The target was a putative chemotaxis protein CheY from Candidatus Nitrosarchaeum limnium: MGITAIIIEDDYELCEVEKELLELNEIVVLAIGNNGQEAVELYQKFKPDIVLMDVRMPNYDGIYGIENIRKFDPKSKIIMITAESNDDTIQKINELKASALILKPFDAAKLFKTIDGLFSKTEI

The starting binder was a 118-residue nanobody: QVQLVQSGGGLVQAGGSLRLSCAASVRDILLYVLGWYRQAPGKQRELVADINPRGRTNYADSGKGRFTISRDNAKNTVYLQMNRLKPEDTAVYYCHARNVMDKSARAWGQGTQVTVSS

The two are predicted to dock like this:
Amino acid sequence: MGITAIIIEDDYELCEVEKELLELNEIVVLAIGNNGQEAVELYQKFKPDIVLMDVRMPNYDGIYGIENIRKFDPKSKIIMITAESNDDTIQKINELKASALILKPFDAAKLFKTIDGLFSKTEI
Amino acid sequence: QVQLVQSGGGLVQAGGSLRLSCAASVRDILLYVLGWYRQAPGKQRELVADINPRGRTNYADSGKGRFTISRDNAKNTVYLQMNRLKPEDTAVYYCHARNVMDKSARAWGQGTQVTVSS
Repeated sequence: MGITAIIIEDDYELCEVEKELLELNEIVVLAIGNNGQEAVELYQKFKPDIVLMDVRMPNYDGIYGIENIRKFDPKSKIIMITAESNDDTIQKINELKASALILKPFDAAKLFKTIDGLFSKTEI
Repeated sequence: QVQLVQSGGGLVQAGGSLRLSCAASVRDILLYVLGWYRQAPGKQRELVADINPRGRTNYADSGKGRFTISRDNAKNTVYLQMNRLKPEDTAVYYCHARNVMDKSARAWGQGTQVTVSS
């Protein structure tokens, strides 16, 4: 499966882990960005199959990222990642219709199950 | 919860070598930065080296060039190869693991004595 991804995360250590997890499952990481504005730019440049994006980042957060990507690609597959379990954050992400939401900490099994779920729904 | 079981250590003459091993009881070792710390008598515990899931290493100055950290993710194991040992390296060595996503989640091995005689 030749799935492509971008990672949008300001924590360098977490980027390294996320990249390793994706690559072990043969997902190609095309680029890494550090905020929601870079998410938009990299999405436009690379047109990845999925975006793995943290909710909280300095300056332009993940909410900014998903809102602006969806303006020109409503079918984008965006997995939001957050350490926050508060109702307001979860409600906002649900209102933006993120393709999935993963709470930190998560393991490889949770990530791959989530990704598989996004693509199995589109196969007939 | 991560549990860390160390092996290796012991008494060695100056100039000698030792290899420390630490096995982690985790399902997803790729979520962890693994490392080694040491504590000499009367001193604070200090970092020796750590290694991230992709193999990026960080070494304290005291062992740089003499010590090599490595990890075997398939065996859930981290190693410290210590060469050209000096009496100043005498300490209790501790394996350490921390979750990259939850940096408050940390675990320590039981410690192993390394004694370097002159």

The site lay mostly along a target helix, where acidic Glu13, Glu16, Glu20 and Glu23 mingled with Tyr12, Lys19 and hydrophobic Leu14, Val17, Leu21 and Leu24. Beside it ran a loop from Lys104 through Pro105 and Phe106 to Asp107, leading into Ala108.

The nanobody, numbered sequentially rather than by an antibody scheme, reached this surface with its three binding loops: CDR1 around position 30, CDR2 around 53 and CDR3 around 100. All structures and outcomes here were computed, not measured in an experiment.

The first design made L30Q, P53D and V100M, and predicted binding went down sharply. The binder's Leu30 had rested against the target's Glu20, Leu21 and Leu24, Pro53 against Val17, and Val100 against Glu13, Leu14 and Val17. The variant could not be placed reliably. Putting polar groups on hydrophobic patches may have hurt, but no single substitution could be blamed, and the starting sequence stayed.

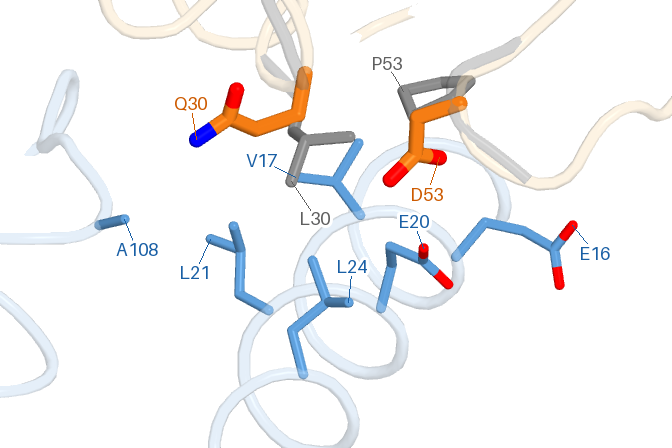
L30Q and P53D, laid onto the earlier pose near Val17, Glu20, Leu21 and Leu24, with old side chains in gray, new ones in orange and target residues in blue. Throughout, dashed lines are the polar contacts of just the one model drawn; only those that persist from model to model count as bonds in the text.

With L30I, L31F and N52Y, the predicted hold on the target tightened. In CDR1, Ile30 kept the target's Glu20 and Leu21 and traded Leu24 for Val17. Leu31 had touched only Asp107, whereas Phe31 also reached Val17, Leu21 and Phe106. In CDR2, Asn52 had grazed Glu16, and Tyr52 lay against Glu13. Broader hydrophobic coverage plausibly outweighed some packing lost by the binder's Asp28 and Arg56, though the credit belonged to the trio. All three were carried forward.

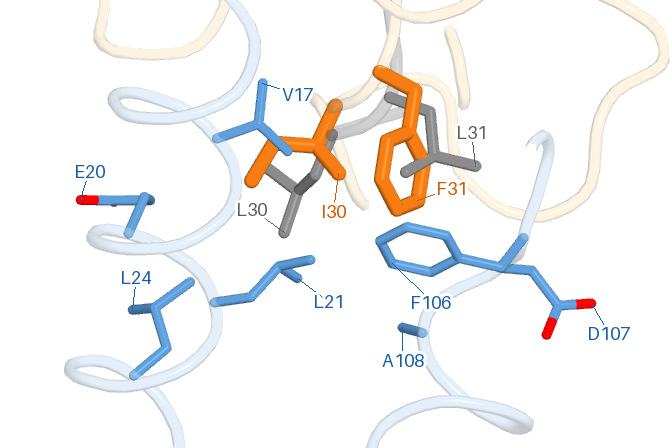
L31F and L30I beside the target's Val17, Leu21, Phe106 and Asp107.

Introduced into the best design so far, Y52W and R98M produced a predicted loss in binding. Trp52 leaned on the target's Glu13 just as tyrosine had, but Met98 in CDR3 gave up arginine's salt bridge to that glutamate and found no lasting partner. The binder's Arg56 picked up Glu13, while Arg54 lost its bridge to Glu23. Weaker charge pairing may explain the result, and the pair was dropped.

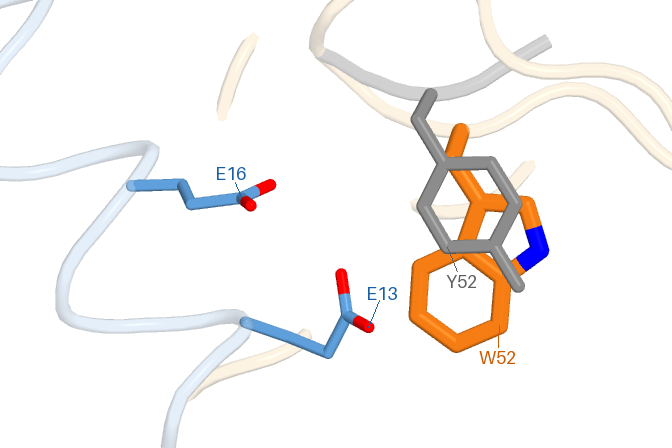
Y52W next to the target's Glu13 and Glu16.

When F31V was made alone, predicted binding fell steeply. The phenyl ring had spanned the target's Val17, Leu21, Phe106 and Asp107, and with valine no dependable binding arrangement emerged. Valine is also hydrophobic, but it is short and branches close to the backbone, so this position probably needed reach as well. Phe31 stayed.

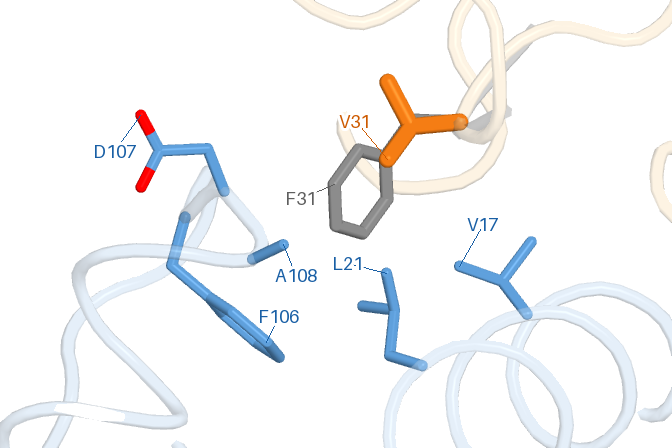
F31V among the target's Val17, Leu21, Phe106 and Asp107.

With V100R, M101W and K103Y, the modelled hold loosened greatly. In CDR3, Val100 had touched the target's Glu13 and Leu14, Met101 had nestled against Leu14, Pro105 and Phe106, and Lys103 had formed salt bridges with Asp11 and Glu13. The variant's position was too uncertain to read new contacts. Crowding from larger side chains or the lost lysine bridges could have been responsible, and none of the three was kept.

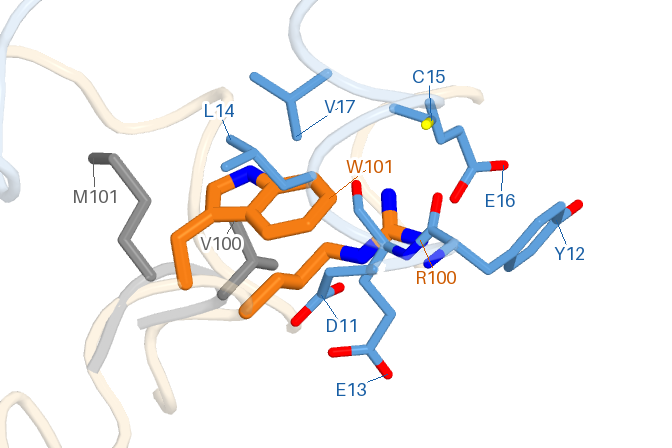
M101W and V100R, laid onto the earlier pose near the target's Glu13, Leu14 and Val17.

Bringing in R54Y, R98N and V100D produced a large predicted loss, with no convincing placement on the target. The binder's Arg54 had bridged to Glu20 and Glu23, and Arg98 to Glu13. Both positive charges disappeared, while a negative one replaced the valine that had sat against Glu13 and Leu14. That was probably a poor match for so acidic a helix, and the design was discarded.

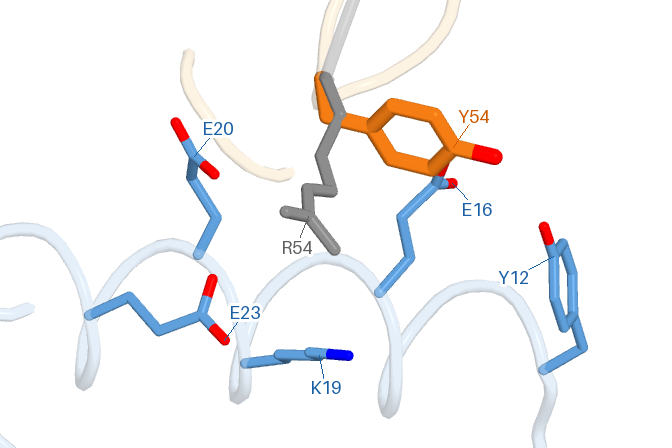
R54Y, laid onto the earlier pose by the target's Glu16, Lys19, Glu20 and Glu23.

The next design made I30R, R54H and R56V, and computed binding dropped a long way. Ile30 had covered the target's Val17, Glu20 and Leu21, while Arg56 had only brushed Tyr12 and Glu16. No trustworthy complex emerged. A charge on that largely hydrophobic patch may have been costly, and histidine, short and mostly neutral, was unlikely to reproduce the salt bridges of Arg54. The best design so far stood.

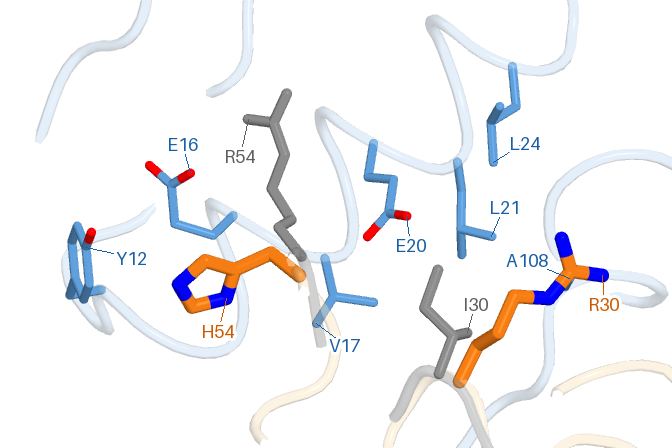
R54H and I30R near the target's Val17, Glu20 and Leu21.

With R27L, D28E and R98L, the predicted hold loosened. The binder's Arg27 had paired with the target's Asp107, and Arg98 with Glu13, but neither leucine made steady contact. Glu28 kept the hydrogen bond to the backbone of Ala108 and avoided aspartate's close approach to the like-charged Asp107. Arg56 again picked up Glu13, and Val100 slipped off Leu14. The lost arginine bridges seemed the likeliest cause, and the set was left behind.

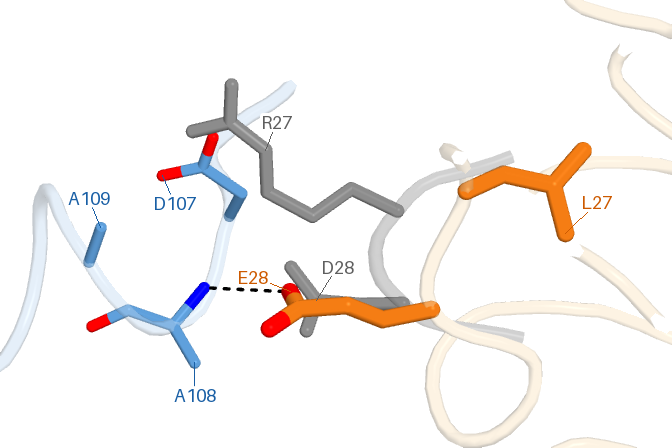
D28E and R27L beside the target's Asp107 and Ala108.

Introduced together, I30T, M101I and K103L produced a heavy loss in predicted binding and left the binder's placement unresolved. Threonine was more polar than the isoleucine that had met the target's Val17 and Leu21. Isoleucine lacked methionine's flexible reach toward Pro105 and Phe106, and leucine could not replace the lysine's bridges to Asp11 and Glu13. Any of these might have mattered, and none was retained.

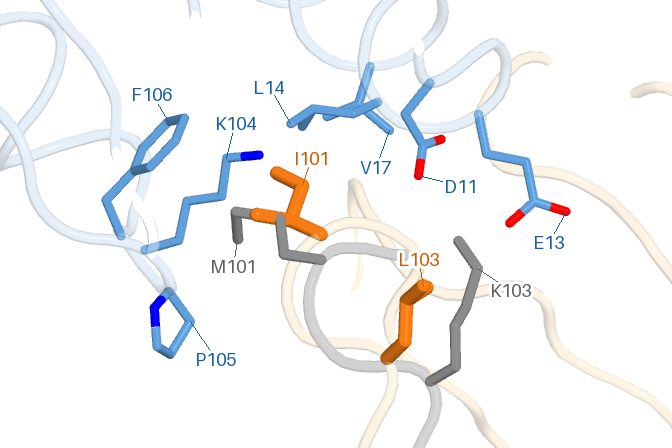
M101I and K103L, laid onto the earlier pose near the target's Asp11, Glu13, Leu14, Pro105 and Phe106.

When I30L and R54H were made, predicted binding went down. Leu30 touched the target's Ala108 instead of Val17, Glu20 and Leu21. His54 still lay against Glu20, but the salt bridges to Glu20 and Glu23 were gone, as was the hydrogen bond from the binder's Asp28. Phe31 gained Leu14 and Tyr52 gained a hydrogen bond to Glu13, apparently too little to compensate. Ile30 and Arg54 stayed.

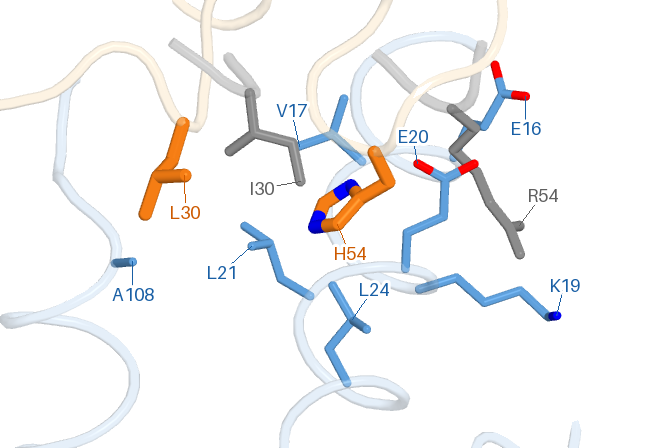
R54H and I30L near the target's Glu20, Leu21 and Ala108.

With P53R and R56Y, the computed hold loosened markedly. Arg53 gave up proline's contact with the target's Val17 for a salt bridge to Glu20. Tyr56 merely skimmed Tyr12, much as arginine had, and Tyr52 gained a hydrogen bond to Glu13. These contacts did not readily explain so large a drop, although uncovering Val17 may have contributed. Neither substitution was kept.

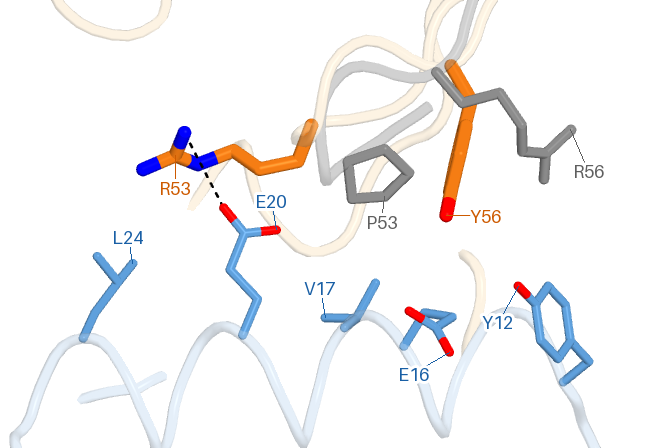
P53R and R56Y by the target's Tyr12, Val17 and Glu20.

Added to the best design so far, F31R and R98N produced a large predicted loss, and the complex could not be modelled with confidence. One substitution put a charge where the ring had met the target's Val17, Leu21 and Phe106. The other removed the charge that had paired with Glu13. Either could have done the damage, and both were dropped.

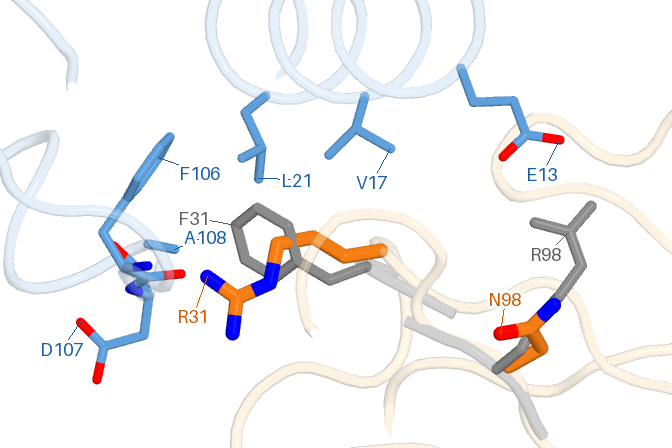
F31R and R98N, laid onto the earlier pose near the target's Glu13, Val17, Leu21 and Phe106.

When P53V was made alone, predicted binding went up. Valine kept proline's contact with the target's Val17 and added Glu16. The binder's Arg56 settled against Tyr12 and bridged to Glu16, although Asp28 lost its hydrogen bond to Ala108. A small hydrophobic side chain seemed to suit this spot, and removing proline's backbone constraint may have helped CDR2 fit. Val53 was carried forward.

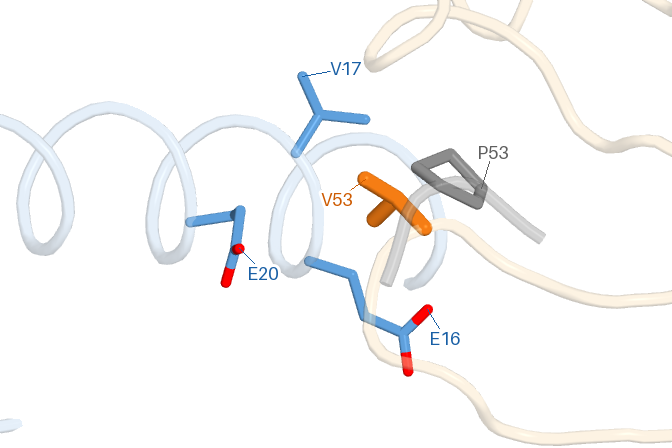
P53V against the target's Glu16, Val17 and Glu20.

With Y52R and N99A, the modelled hold tightened. Tyr52 had rested on the target's Glu13, whereas Arg52 stretched along Tyr12, Glu13 and Glu16 and took over the Glu16 salt bridge from the binder's Arg56. Phe31 lost touch with Phe106, and Arg54 lost its packing on Glu20 but kept the bridge. Position 99 made no persistent contact before or after. Arginine was thus the more visible explanation, though an indirect effect of alanine could not be excluded. Both joined the best design so far.

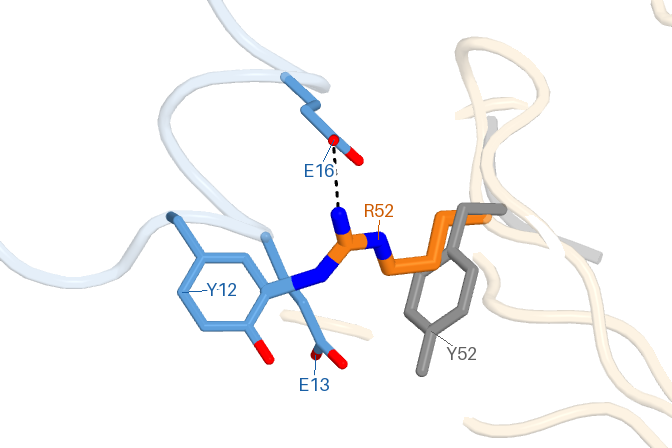
Y52R alongside the target's Tyr12, Glu13 and Glu16.

Introduced into that design, R52E and R54L produced a steep loss in predicted binding. Glu52 hydrogen-bonded to the target's Tyr12 but set a negative charge beside Glu16, where arginine had formed a salt bridge. Leu54 lay against Glu16 and Glu20, avoiding arginine's clash of charge with Lys19 but forfeiting the bridges to Glu20 and Glu23. The binder's Arg27 also lost Asp107, and Val53 lost a contact with Glu20. CDR2 had probably ceased to complement the acidic helix, and both arginines stayed.

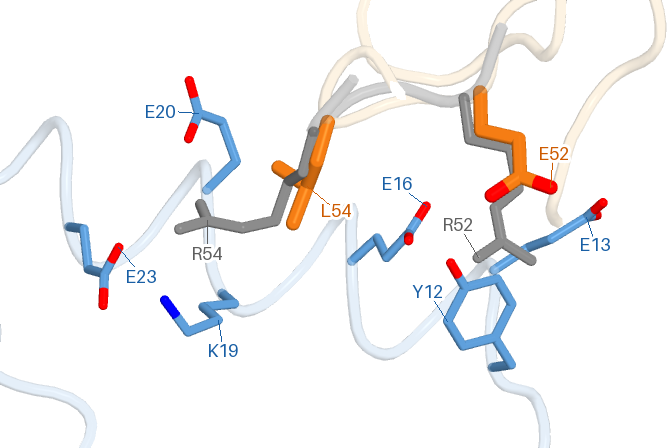
R54L and R52E facing the target's Tyr12, Glu16, Lys19, Glu20 and Glu23.

When I30V, F31Y and R98K were made, predicted binding fell sharply and no reliable placement emerged. Valine shortened the side chain touching the target's Glu20 and Leu21, tyrosine added a hydroxyl to the ring beside Val17 and Leu21, and lysine changed the shape of the charged group that had met Glu13. Each looked conservative, but together they were not tolerated, and the set was discarded.

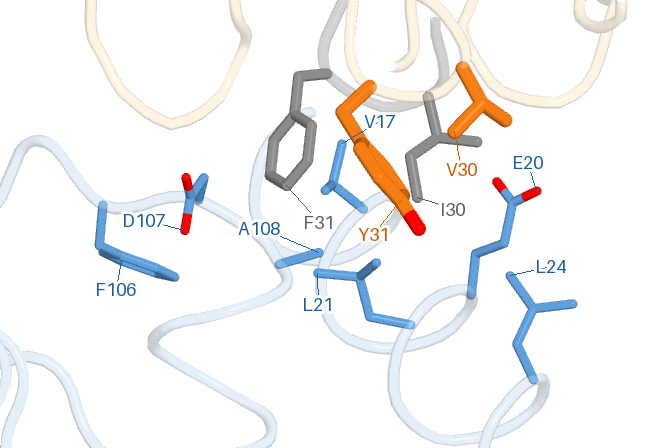
F31Y and I30V near the target's Val17, Glu20, Leu21 and Asp107.

With F31R alone, the predicted hold loosened drastically, again without a credible bound arrangement. Phe31 had been touching the target's Val17, Leu21 and Asp107. Arginine might have paired with that aspartate, but it was probably a poor substitute for a ring against the hydrophobic residues. Phe31 stayed.

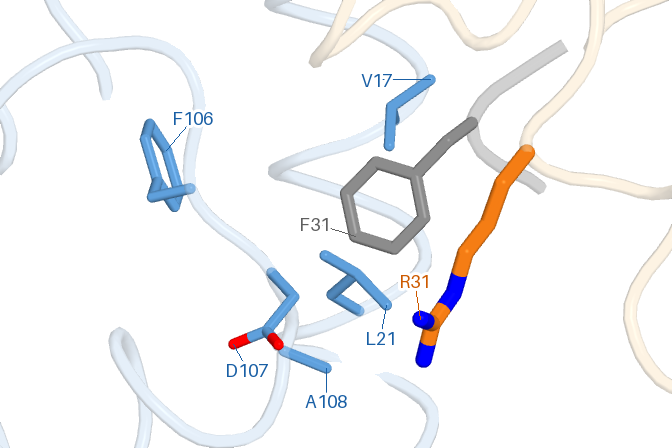
F31R among the target's Val17, Leu21, Phe106 and Asp107.

The best design overall carried L30I, L31F, N52R, P53V and N99A relative to the start. It was predicted to bind far better, with moderate confidence in its modelled interface.

Its sequence was: QVQLVQSGGGLVQAGGSLRLSCAASVRDIIFYVLGWYRQAPGKQRELVADIRVRGRTNYADSGKGRFTISRDNAKNTVYLQMNRLKPEDTAVYYCHARAVMDKSARAWGQGTQVTVSS

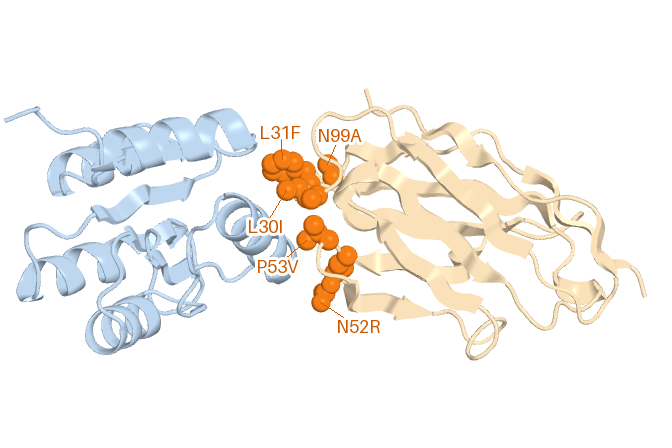
The final complex, with the target in pale blue, the binder in pale orange and the side chains that differ from the start as orange spheres.

For this target, the predictions favored a hydrophobic center bordered by positive charge. Binder position 31 gave the clearest lesson: phenylalanine suited the target's Val17 and Leu21, and either valine or arginine alone caused a large predicted loss. Valine was favored over proline at 53, against Glu16 and Val17. Ile30 on Leu21, Val100 on Leu14 and Val17, and Met101 on Leu14, Pro105 and Phe106 completed the center, though they were only ever changed in combination.

Around it, the predictions favored arginines facing the target's acids: Arg52 at Glu16, Arg54 at Glu20 and Glu23, Arg98 at Glu13 and Arg27 at Asp107. That evidence also came from combined substitutions, but every design that gave up one of these arginines fared worse. The changes to avoid, by these predictions, were shrinking position 31, putting polar or charged groups into the hydrophobic center, and stripping positive charge from the border or adding acids opposite the glutamates.